Biochemist: The target is chloramphenicol O-acetyltransferase type A from Bacteroidota, an enzyme that inactivates the antibiotic chloramphenicol.

Its sequence is: MKKISFEDPHRRLHFDFFRNMDSPHFGITADVDITIFLDCVRRSPGLRFTPAIVYLITQTALEISPFCWRIRGEEVVAHDNLKPSFTVPTAASSVFSFCTVPYLQDPTDFHTLAEETIEAMKENPSFEDEPGADDYLFLSAFPWASFTSITHAMNHSPADSIPRITWGKYYKRDQKVFLPLGVQAHHALVDGSDIGRYYQLLEQKLKDSENIFDKFL

The starting design, a 93-residue minibinder, is: SPEFDDEKAERLIAAVLAGEADEETLAEMMEMFARDEGFADDPAINFIQEVDQMSPEQALALLYRKAADPGNSPRTRYNYASLYLQILYAVQR

Here is the predicted structure of the unmutated complex.
Amino acid sequence: MKKISFEDPHRRLHFDFFRNMDSPHFGITADVDITIFLDCVRRSPGLRFTPAIVYLITQTALEISPFCWRIRGEEVVAHDNLKPSFTVPTAASSVFSFCTVPYLQDPTDFHTLAEETIEAMKENPSFEDEPGADDYLFLSAFPWASFTSITHAMNHSPADSIPRITWGKYYKRDQKVFLPLGVQAHHALVDGSDIGRYYQLLEQKLKDSENIFDKFL
Amino acid sequence: SPEFDDEKAERLIAAVLAGEADEETLAEMMEMFARDEGFADDPAINFIQEVDQMSPEQALALLYRKAADPGNSPRTRYNYASLYLQILYAVQR
Repeated sequence: MKKISFEDPHRRLHFDFFRNMDSPHFGITADVDITIFLDCVRRSPGLRFTPAIVYLITQTALEISPFCWRIRGEEVVAHDNLKPSFTVPTAASSVFSFCTVPYLQDPTDFHTLAEETIEAMKENPSFEDEPGADDYLFLSAFPWASFTSITHAMNHSPADSIPRITWGKYYKRDQKVFLPLGVQAHHALVDGSDIGRYYQLLEQKLKDSENIFDKFL
Repeated sequence: SPEFDDEKAERLIAAVLAGEADEETLAEMMEMFARDEGFADDPAINFIQEVDQMSPEQALALLYRKAADPGNSPRTRYNYASLYLQILYAVQR
């Protein structure tokens, strides 16, 4: 974990402007092309949709530095790794639980850990957050609609600096399959161009799924 | 695929529904799947994400019913049976 100082005065002004807002969060909702990714999951018996999409979403965030930054009082810190915390259905009820799995660079190792953690949460939903931890990435599935816009409940006192990313129900258009994806972040840390880069990089990874998940093929 | 093999699909579906499918059946279904250029337009594609949002038991029951439904084409029933078998083997591992 490393401290971040904004050497550029304009960047520092940007940080100060947004961190002092009452509601400093913003969101972008757009589709990503998952045609190749979905075909890869379909053809790969050991590859499940949720662990696979969580892997790519988290890897993309790790490669865009502002997604790893967190506000701690008057300081900004950067994490070297993230813990995706994503929704899973439970056997016990109609409500979902949160499953937290640390990112592992090897997609096979991550997928194995994620599946084990998901199974544990489905059978015995009894996990808790670490008090004071902020190295999360909060993820959700919204499988009921191909939403065109989404917002998340976020703490404002103090303003939560953990990004939220939600995927929706994919749909077909023009021989392709699109996945709605909402990205919401603290504007003092993450700018519109960072989210633009996030969508471009994620879509590149989705299109490269056969190489990324080659051990599952 | 312009020449999807309905007769082979029916045989593989029957093995799955009878509880007689094994790893060789899964491998054979995956080979046949690799030749199927029409899956992207098949109704079964809608269930790849959906089955992850339900328990394995619910997913298996749903897919079994869909694979057994004579109202679905042989290709569609094959795709449901393939998804069913993949989940079944994942649970057993």

What is the site like?

Structural biologist: It spans a helix carrying the target's Leu38, Asp39 and Arg42, the stretch from Pro45 to Thr50, and nearby strands and loops, including Tyr170. Every structure and outcome here is computed by prediction, and none comes from a binding measurement.

Biochemist: The first step is F39W, in a loop of the binder. How does it fare?

Structural biologist: It brings a large predicted gain. Phe39 rests only against the target's Arg42, whereas Trp39 also reaches Thr35, Leu38 and Asp39, and hydrogen bonds to that aspartate. The indole probably suits this helix because it offers a broader surface and an NH donor. This variant becomes the parent sequence, which further edits build on and are compared with.

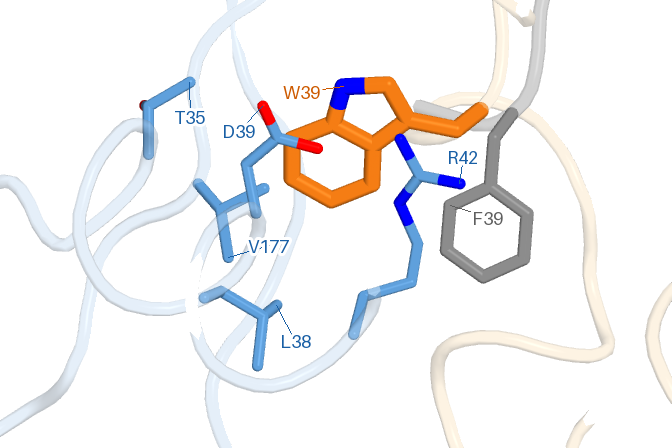
F39W beside the target's Thr35, Leu38, Asp39 and Arg42, with the old side chain gray, the new one orange and target residues blue. Here and below, any dashes link polar atoms that lie close in one sampled model; the text counts only contacts that most of the models share.

Biochemist: What about W39R/Q86E, in that loop and helix 5?

Structural biologist: The pair ranks far lower. Arg39 forms a salt bridge with the target's Asp39, but gives up the indole's packing and puts positive charge near the target's Arg43. Glu86 stays against the target's Pro45, its hydrogen bond shifting from the backbone of Arg42 to that of Gly46. Losing the ring is a plausible cause, though either edit could contribute.

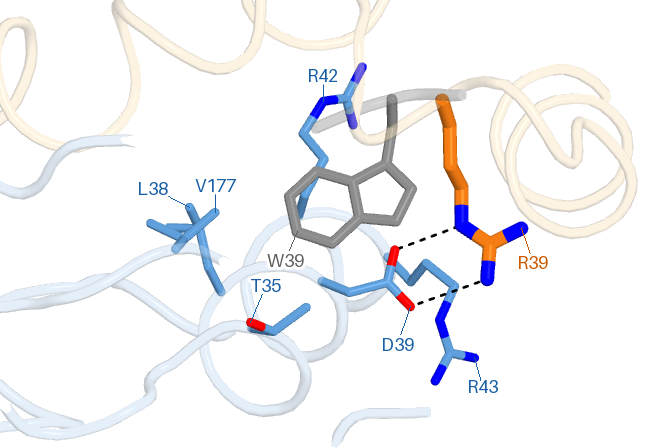
W39R with the target's Leu38, Asp39, Arg42 and Arg43.

Biochemist: And Q86R alone?

Structural biologist: The ranking is essentially unchanged. Like Gln86, Arg86 lies against the target's Pro45 and hydrogen bonds to the backbone of Arg42, and it adds bonds to the backbone of Val41, Ser44 and Leu47. The cost of desolvating and ordering an arginine may offset them. The parent sequence keeps Gln86.

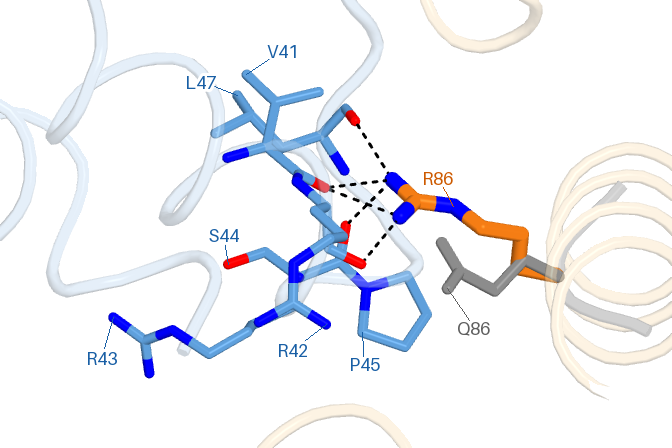
Q86R beside the target's Val41, Arg42, Ser44, Pro45 and Leu47.

Biochemist: How does W39K/V51D do?

Structural biologist: It gives a large predicted loss. The binder cannot be placed reliably on the target, so there are no new contacts to interpret. Lysine removes the aromatic ring, while aspartate puts a charge on helix 3, where Val51 only grazes the target's Arg48. Their effects cannot be separated.

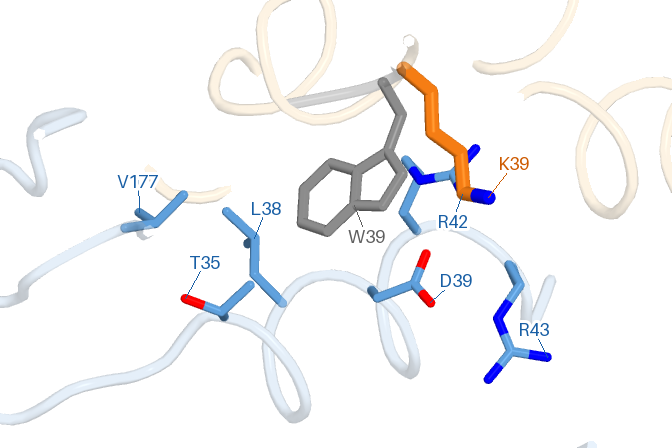
W39K, with the variant laid onto the parent's pose, near the target's Leu38, Asp39 and Arg42.

Biochemist: The next step is W39R/Q53S. What happens?

Structural biologist: This ranks far lower too, again without a dependable placement. In the parent sequence, Trp39 covers the target helix and Gln53, on helix 3, leans on the target's Pro143, which a serine might not reach. Each variant with a positive residue at binder position 39 fares badly, although each carries a second edit.

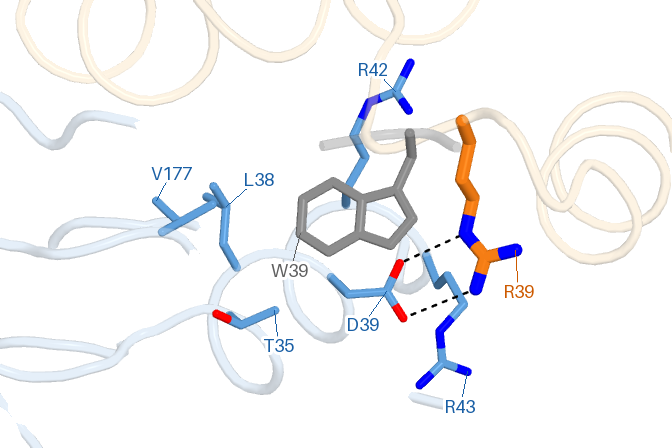
W39R and the target's Thr35, Leu38, Asp39, Arg42 and Arg43.

Biochemist: What does Q49M do in helix 3?

Structural biologist: It comes out about level. Gln49 sits against the target's Phe49 and Tyr170 and hydrogen bonds to the backbone of Gly168. Methionine trades that bond for contact with the target's Pro143, while the binder's Ile48 loses touch with Phe49. Added nonpolar contact may balance the losses, and Gln49 stays.

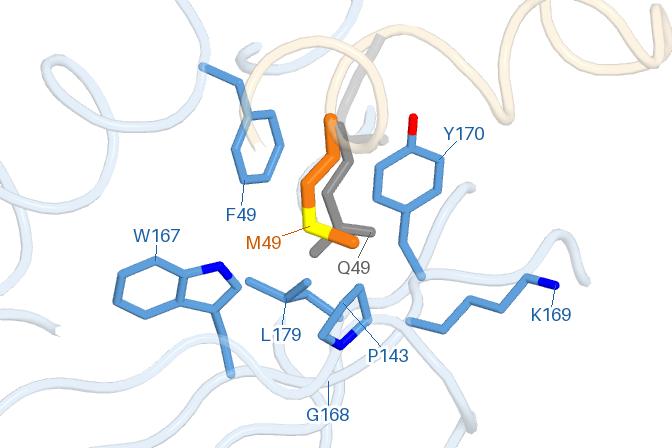
Q49M among the target's Phe49, Pro143, Gly168 and Tyr170.

Biochemist: And I45A/F47R, in the same helix?

Structural biologist: The predicted loss is large, and the contacts do little to explain it. Ala45 retains the main-chain hydrogen bond to the target's Tyr170, which binder residue 47 only brushes in either form. Small shifts elsewhere go both ways. Removing two bulky hydrophobic side chains might unsettle the binder's own fold.

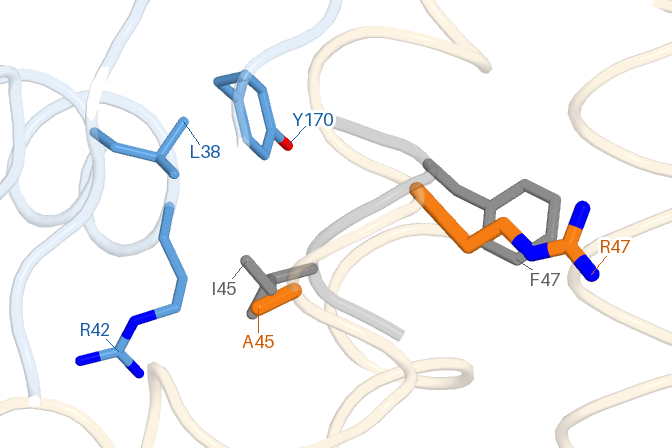
I45A/F47R with the target's Leu38, Arg42 and Tyr170.

Biochemist: What comes of W39F/I87E?

Structural biologist: It ranks far below the parent sequence. On helix 5, Glu87 forms a salt bridge with the target's Arg48, which Ile87 hardly reaches. Phe39, however, keeps only the target's Arg42, although the binder's Ile45 picks up Leu38. The smaller ring probably accounts for part of the loss, and the glutamate may have its own cost.

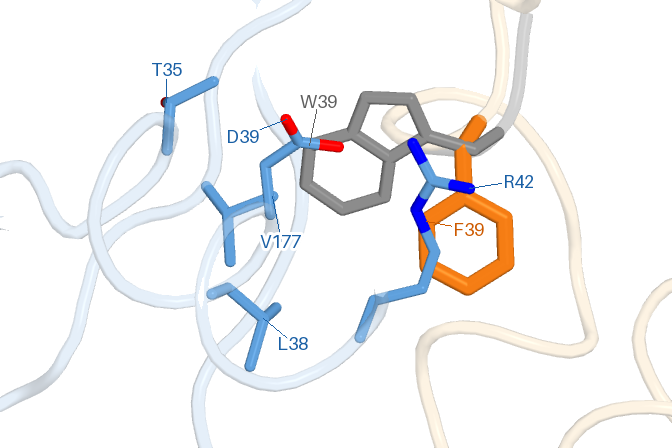
W39F beside the target's Thr35, Leu38, Asp39 and Arg42.

Biochemist: How about the loop edit D41M?

Structural biologist: That ranks lower. Asp41 only skims the target's Lys172 and Gln175, while Met41 lies against both and makes a main-chain hydrogen bond to Lys172. The binder's Asp42 and Ile45 also engage that lysine. The added contacts don't explain the loss; perhaps aspartate helps shape the loop or complements the nearby positive charge.

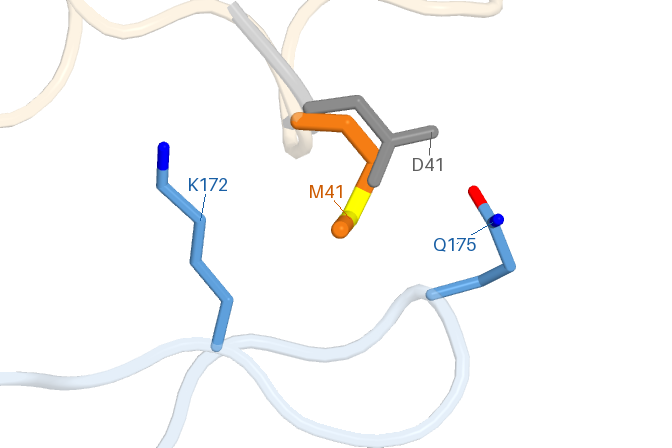
D41M next to the target's Lys172 and Gln175.

Biochemist: A40L/S55L changes two loops. What is the result?

Structural biologist: A predicted gain. Ala40 scarcely meets the target, but Leu40 settles against its Lys172 and Gln175. Ser55 has no stable partner, whereas Leu55 reaches the target's Thr90, Ala91 and Lys122. Leucine can cover the hydrocarbon parts of polar side chains, which may help at either spot. Both edits enter the parent sequence, with their separate shares unknown.

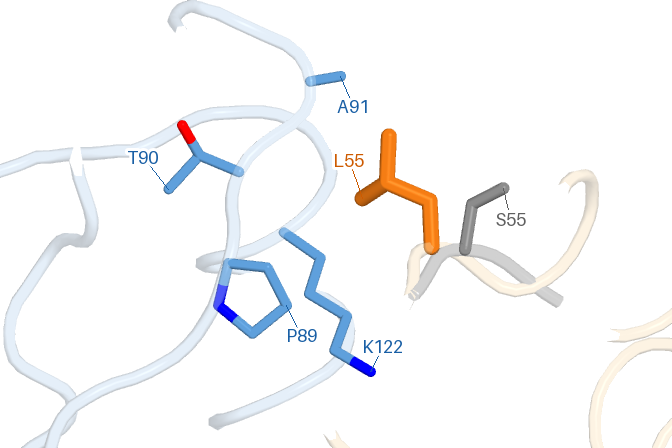
S55L with the target's Pro89, Thr90, Ala91 and Lys122.

Biochemist: From there, what does L40F/Q49N do?

Structural biologist: It makes no appreciable difference. Phe40 meets the same target residues as Leu40. Asn49 remains against the target's Phe49 and Tyr170, but hydrogen bonds to Trp167 in place of the Gly168 backbone. These look like comparable exchanges, and neither is carried forward.

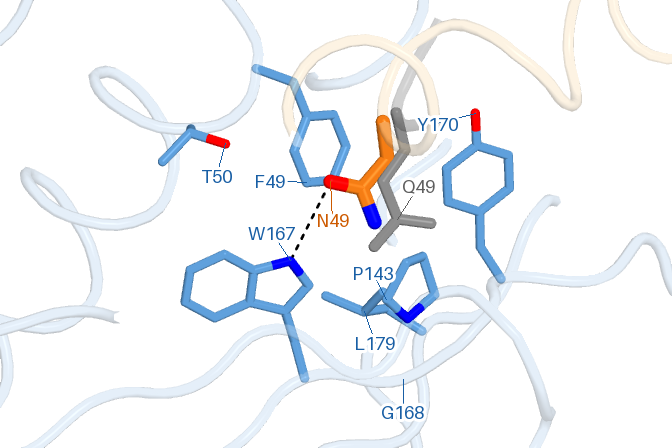
Q49N among the target's Phe49, Trp167, Gly168 and Tyr170.

Biochemist: And A61D, in helix 4?

Structural biologist: The ranking holds steady. Neither alanine nor aspartate makes a lasting contact with the target, so the charge presumably lands where it matters little. Ala61 is retained.

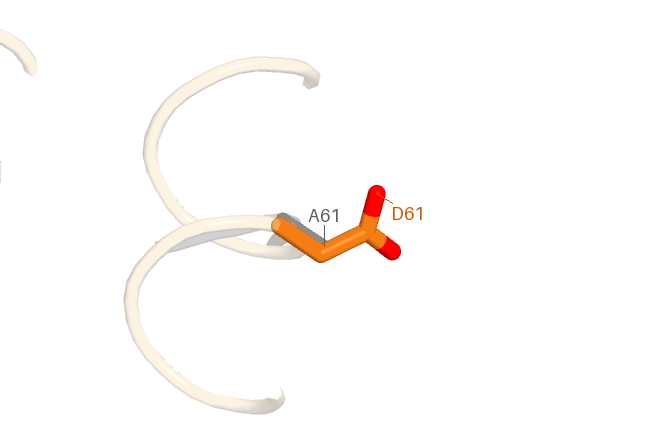
A61D, with no target residue close enough to be drawn.

Biochemist: How does Q49W compare with the parent sequence?

Structural biologist: It ranks lower. Trp49 spreads across the target's Phe49, Pro143, Gly168, Lys169 and Tyr170, but loses both the side-chain hydrogen bond to Gly168 and the main-chain bond to Tyr170. Methionine and asparagine keep the latter and are tolerated, which suggests that the bulky indole disturbs a useful backbone fit.

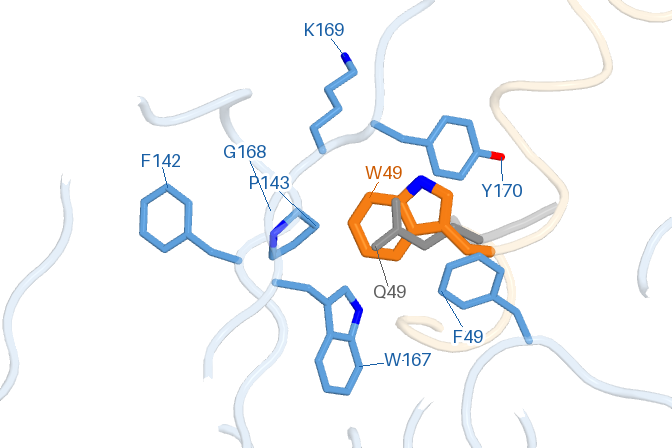
Q49W beside the target's Phe49, Pro143, Gly168, Lys169 and Tyr170.

Biochemist: What about M30Q/F33Q, in helix 2?

Structural biologist: This step ranks higher. Gln30 rests on the target's Pro45 as methionine does. Gln33 keeps the main-chain hydrogen bond to the target's Arg42 and replaces the ring's packing with hydrogen bonds to that arginine's backbone and side chain. It also contacts the target's Arg43, which the binder's Ala34 releases. An amide plausibly suits this polar end of the helix, but neither edit is tested alone. Both join the parent sequence.

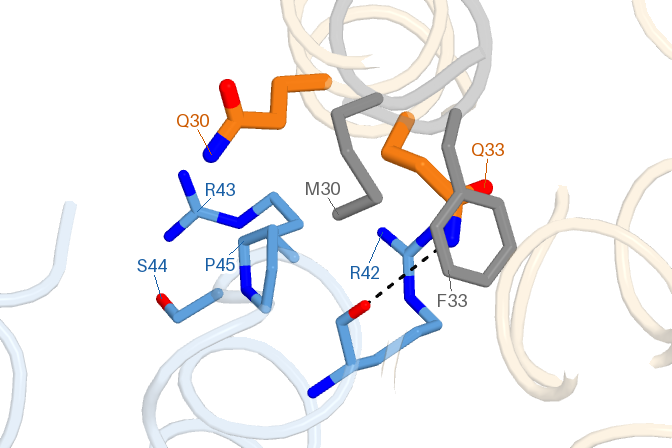
M30Q/F33Q with the target's Arg42, Arg43, Ser44 and Pro45.

Biochemist: What follows from A34W/D52Q, in helices 2 and 3?

Structural biologist: There is a predicted loss. Trp34 gains contact with the target's Arg43 and Leu217. Gln52 stays against the target but lacks Asp52's salt bridge to Arg48 and its hydrogen bonds to Thr50 and the backbone of Phe49 and Thr50. The binder's Gln86 also loses its hydrogen bond. The carboxylate's network may be worth more than the new packing, though the tryptophan could itself be harmful.

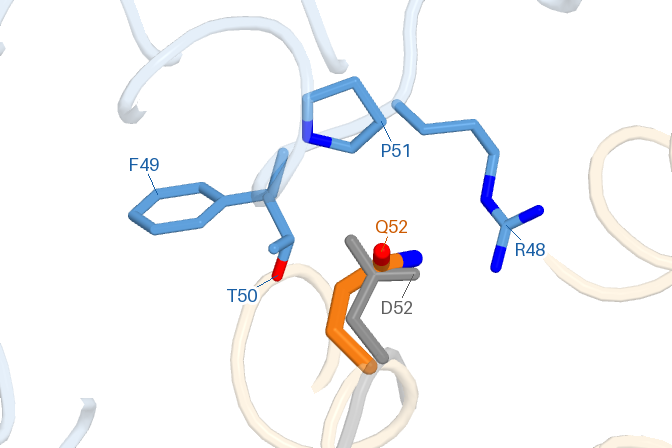
D52Q beside the target's Arg48, Phe49, Thr50 and Pro51.

Biochemist: And W39F by itself?

Structural biologist: It ranks lower. In this parent sequence, Trp39 covers the target's Leu38, Asp39 and Arg42, while Phe39 touches only Arg42. The binder also loses Gln86's hydrogen bond and the salt bridge from its Arg93 to the target's Glu115. Trp39 has no hydrogen bond to Asp39 here, so its breadth seems to be an advantage in itself.

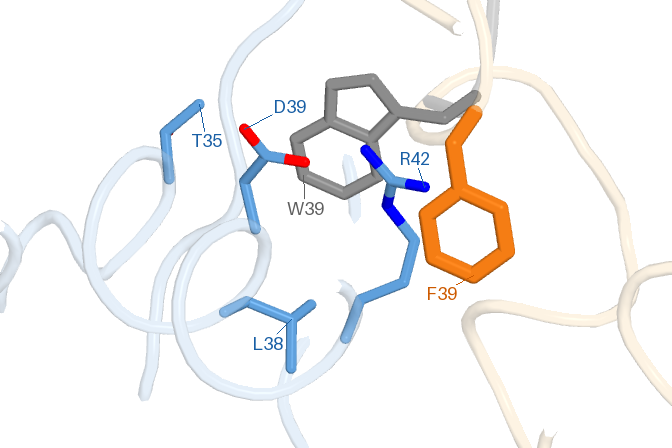
W39F with the target's Thr35, Leu38, Asp39 and Arg42.

Biochemist: Where does Q30N/L40V land?

Structural biologist: About even with the parent sequence, which stays as it is. The shorter Asn30 makes only glancing contact with the target's Arg43 and Pro45. Val40 meets the target's Lys172 and Gln175, where Leu40 now meets only Gln175. Both positions appear to accept smaller residues, unless opposite effects cancel.

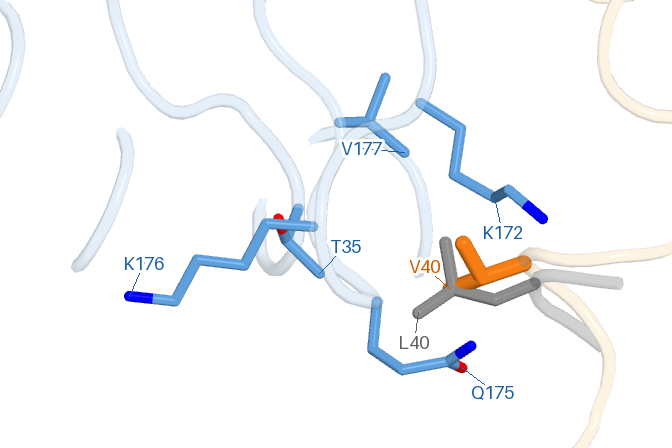
L40V near the target's Lys172, Gln175 and Val177.

Biochemist: Which design is best overall?

Structural biologist: The one carrying M30Q/F33Q/F39W/A40L/S55L. It ranks far higher than the start, and its interface is predicted with confidence.

Its sequence is: SPEFDDEKAERLIAAVLAGEADEETLAEMQEMQARDEGWLDDPAINFIQEVDQMLPEQALALLYRKAADPGNSPRTRYNYASLYLQILYAVQR

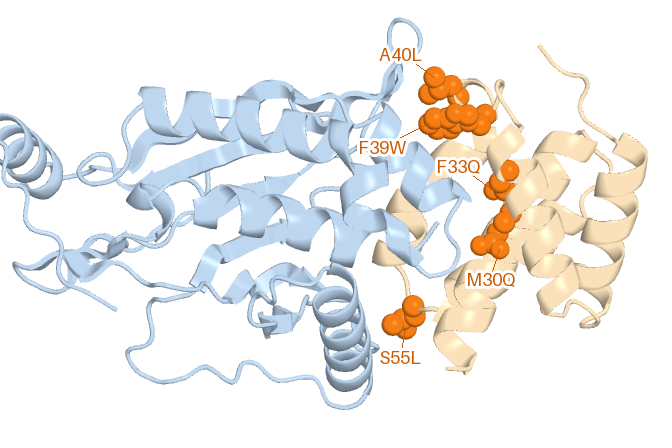
The whole final complex, with the target pale blue, the binder pale orange and side chains that differ from the start as orange spheres.

Biochemist: So what does this target want from a binder?

Structural biologist: Most clearly, the predictions favor tryptophan at binder position 39, lying across the target's Leu38, Asp39 and Arg42. Helix 3 supplies the middle of the modelled interface: hydrophobic Ile48 meets the target's Leu38, Val41, Arg42 and Phe49, a medium-sized residue at 49 preserves the main-chain bond to the target's Tyr170, and Asp52 pairs with the target's Arg48 and adjoining backbone. Around these, the predictions favor leucines at binder positions 40 and 55 and glutamines at 30 and 33, each supported only as a pair, with 30 and 40 apparently tolerant of alternatives.

They disfavor a smaller ring at binder position 39, tryptophan at 49 and methionine at 41. Paired edits also caution against a positive charge at 39, replacing Asp52, or removing Ile45 and Phe47 together. Extra contacts alone do not ensure a predicted gain, so the favored approach is to extend the interface while preserving its central packing and hydrogen bonds.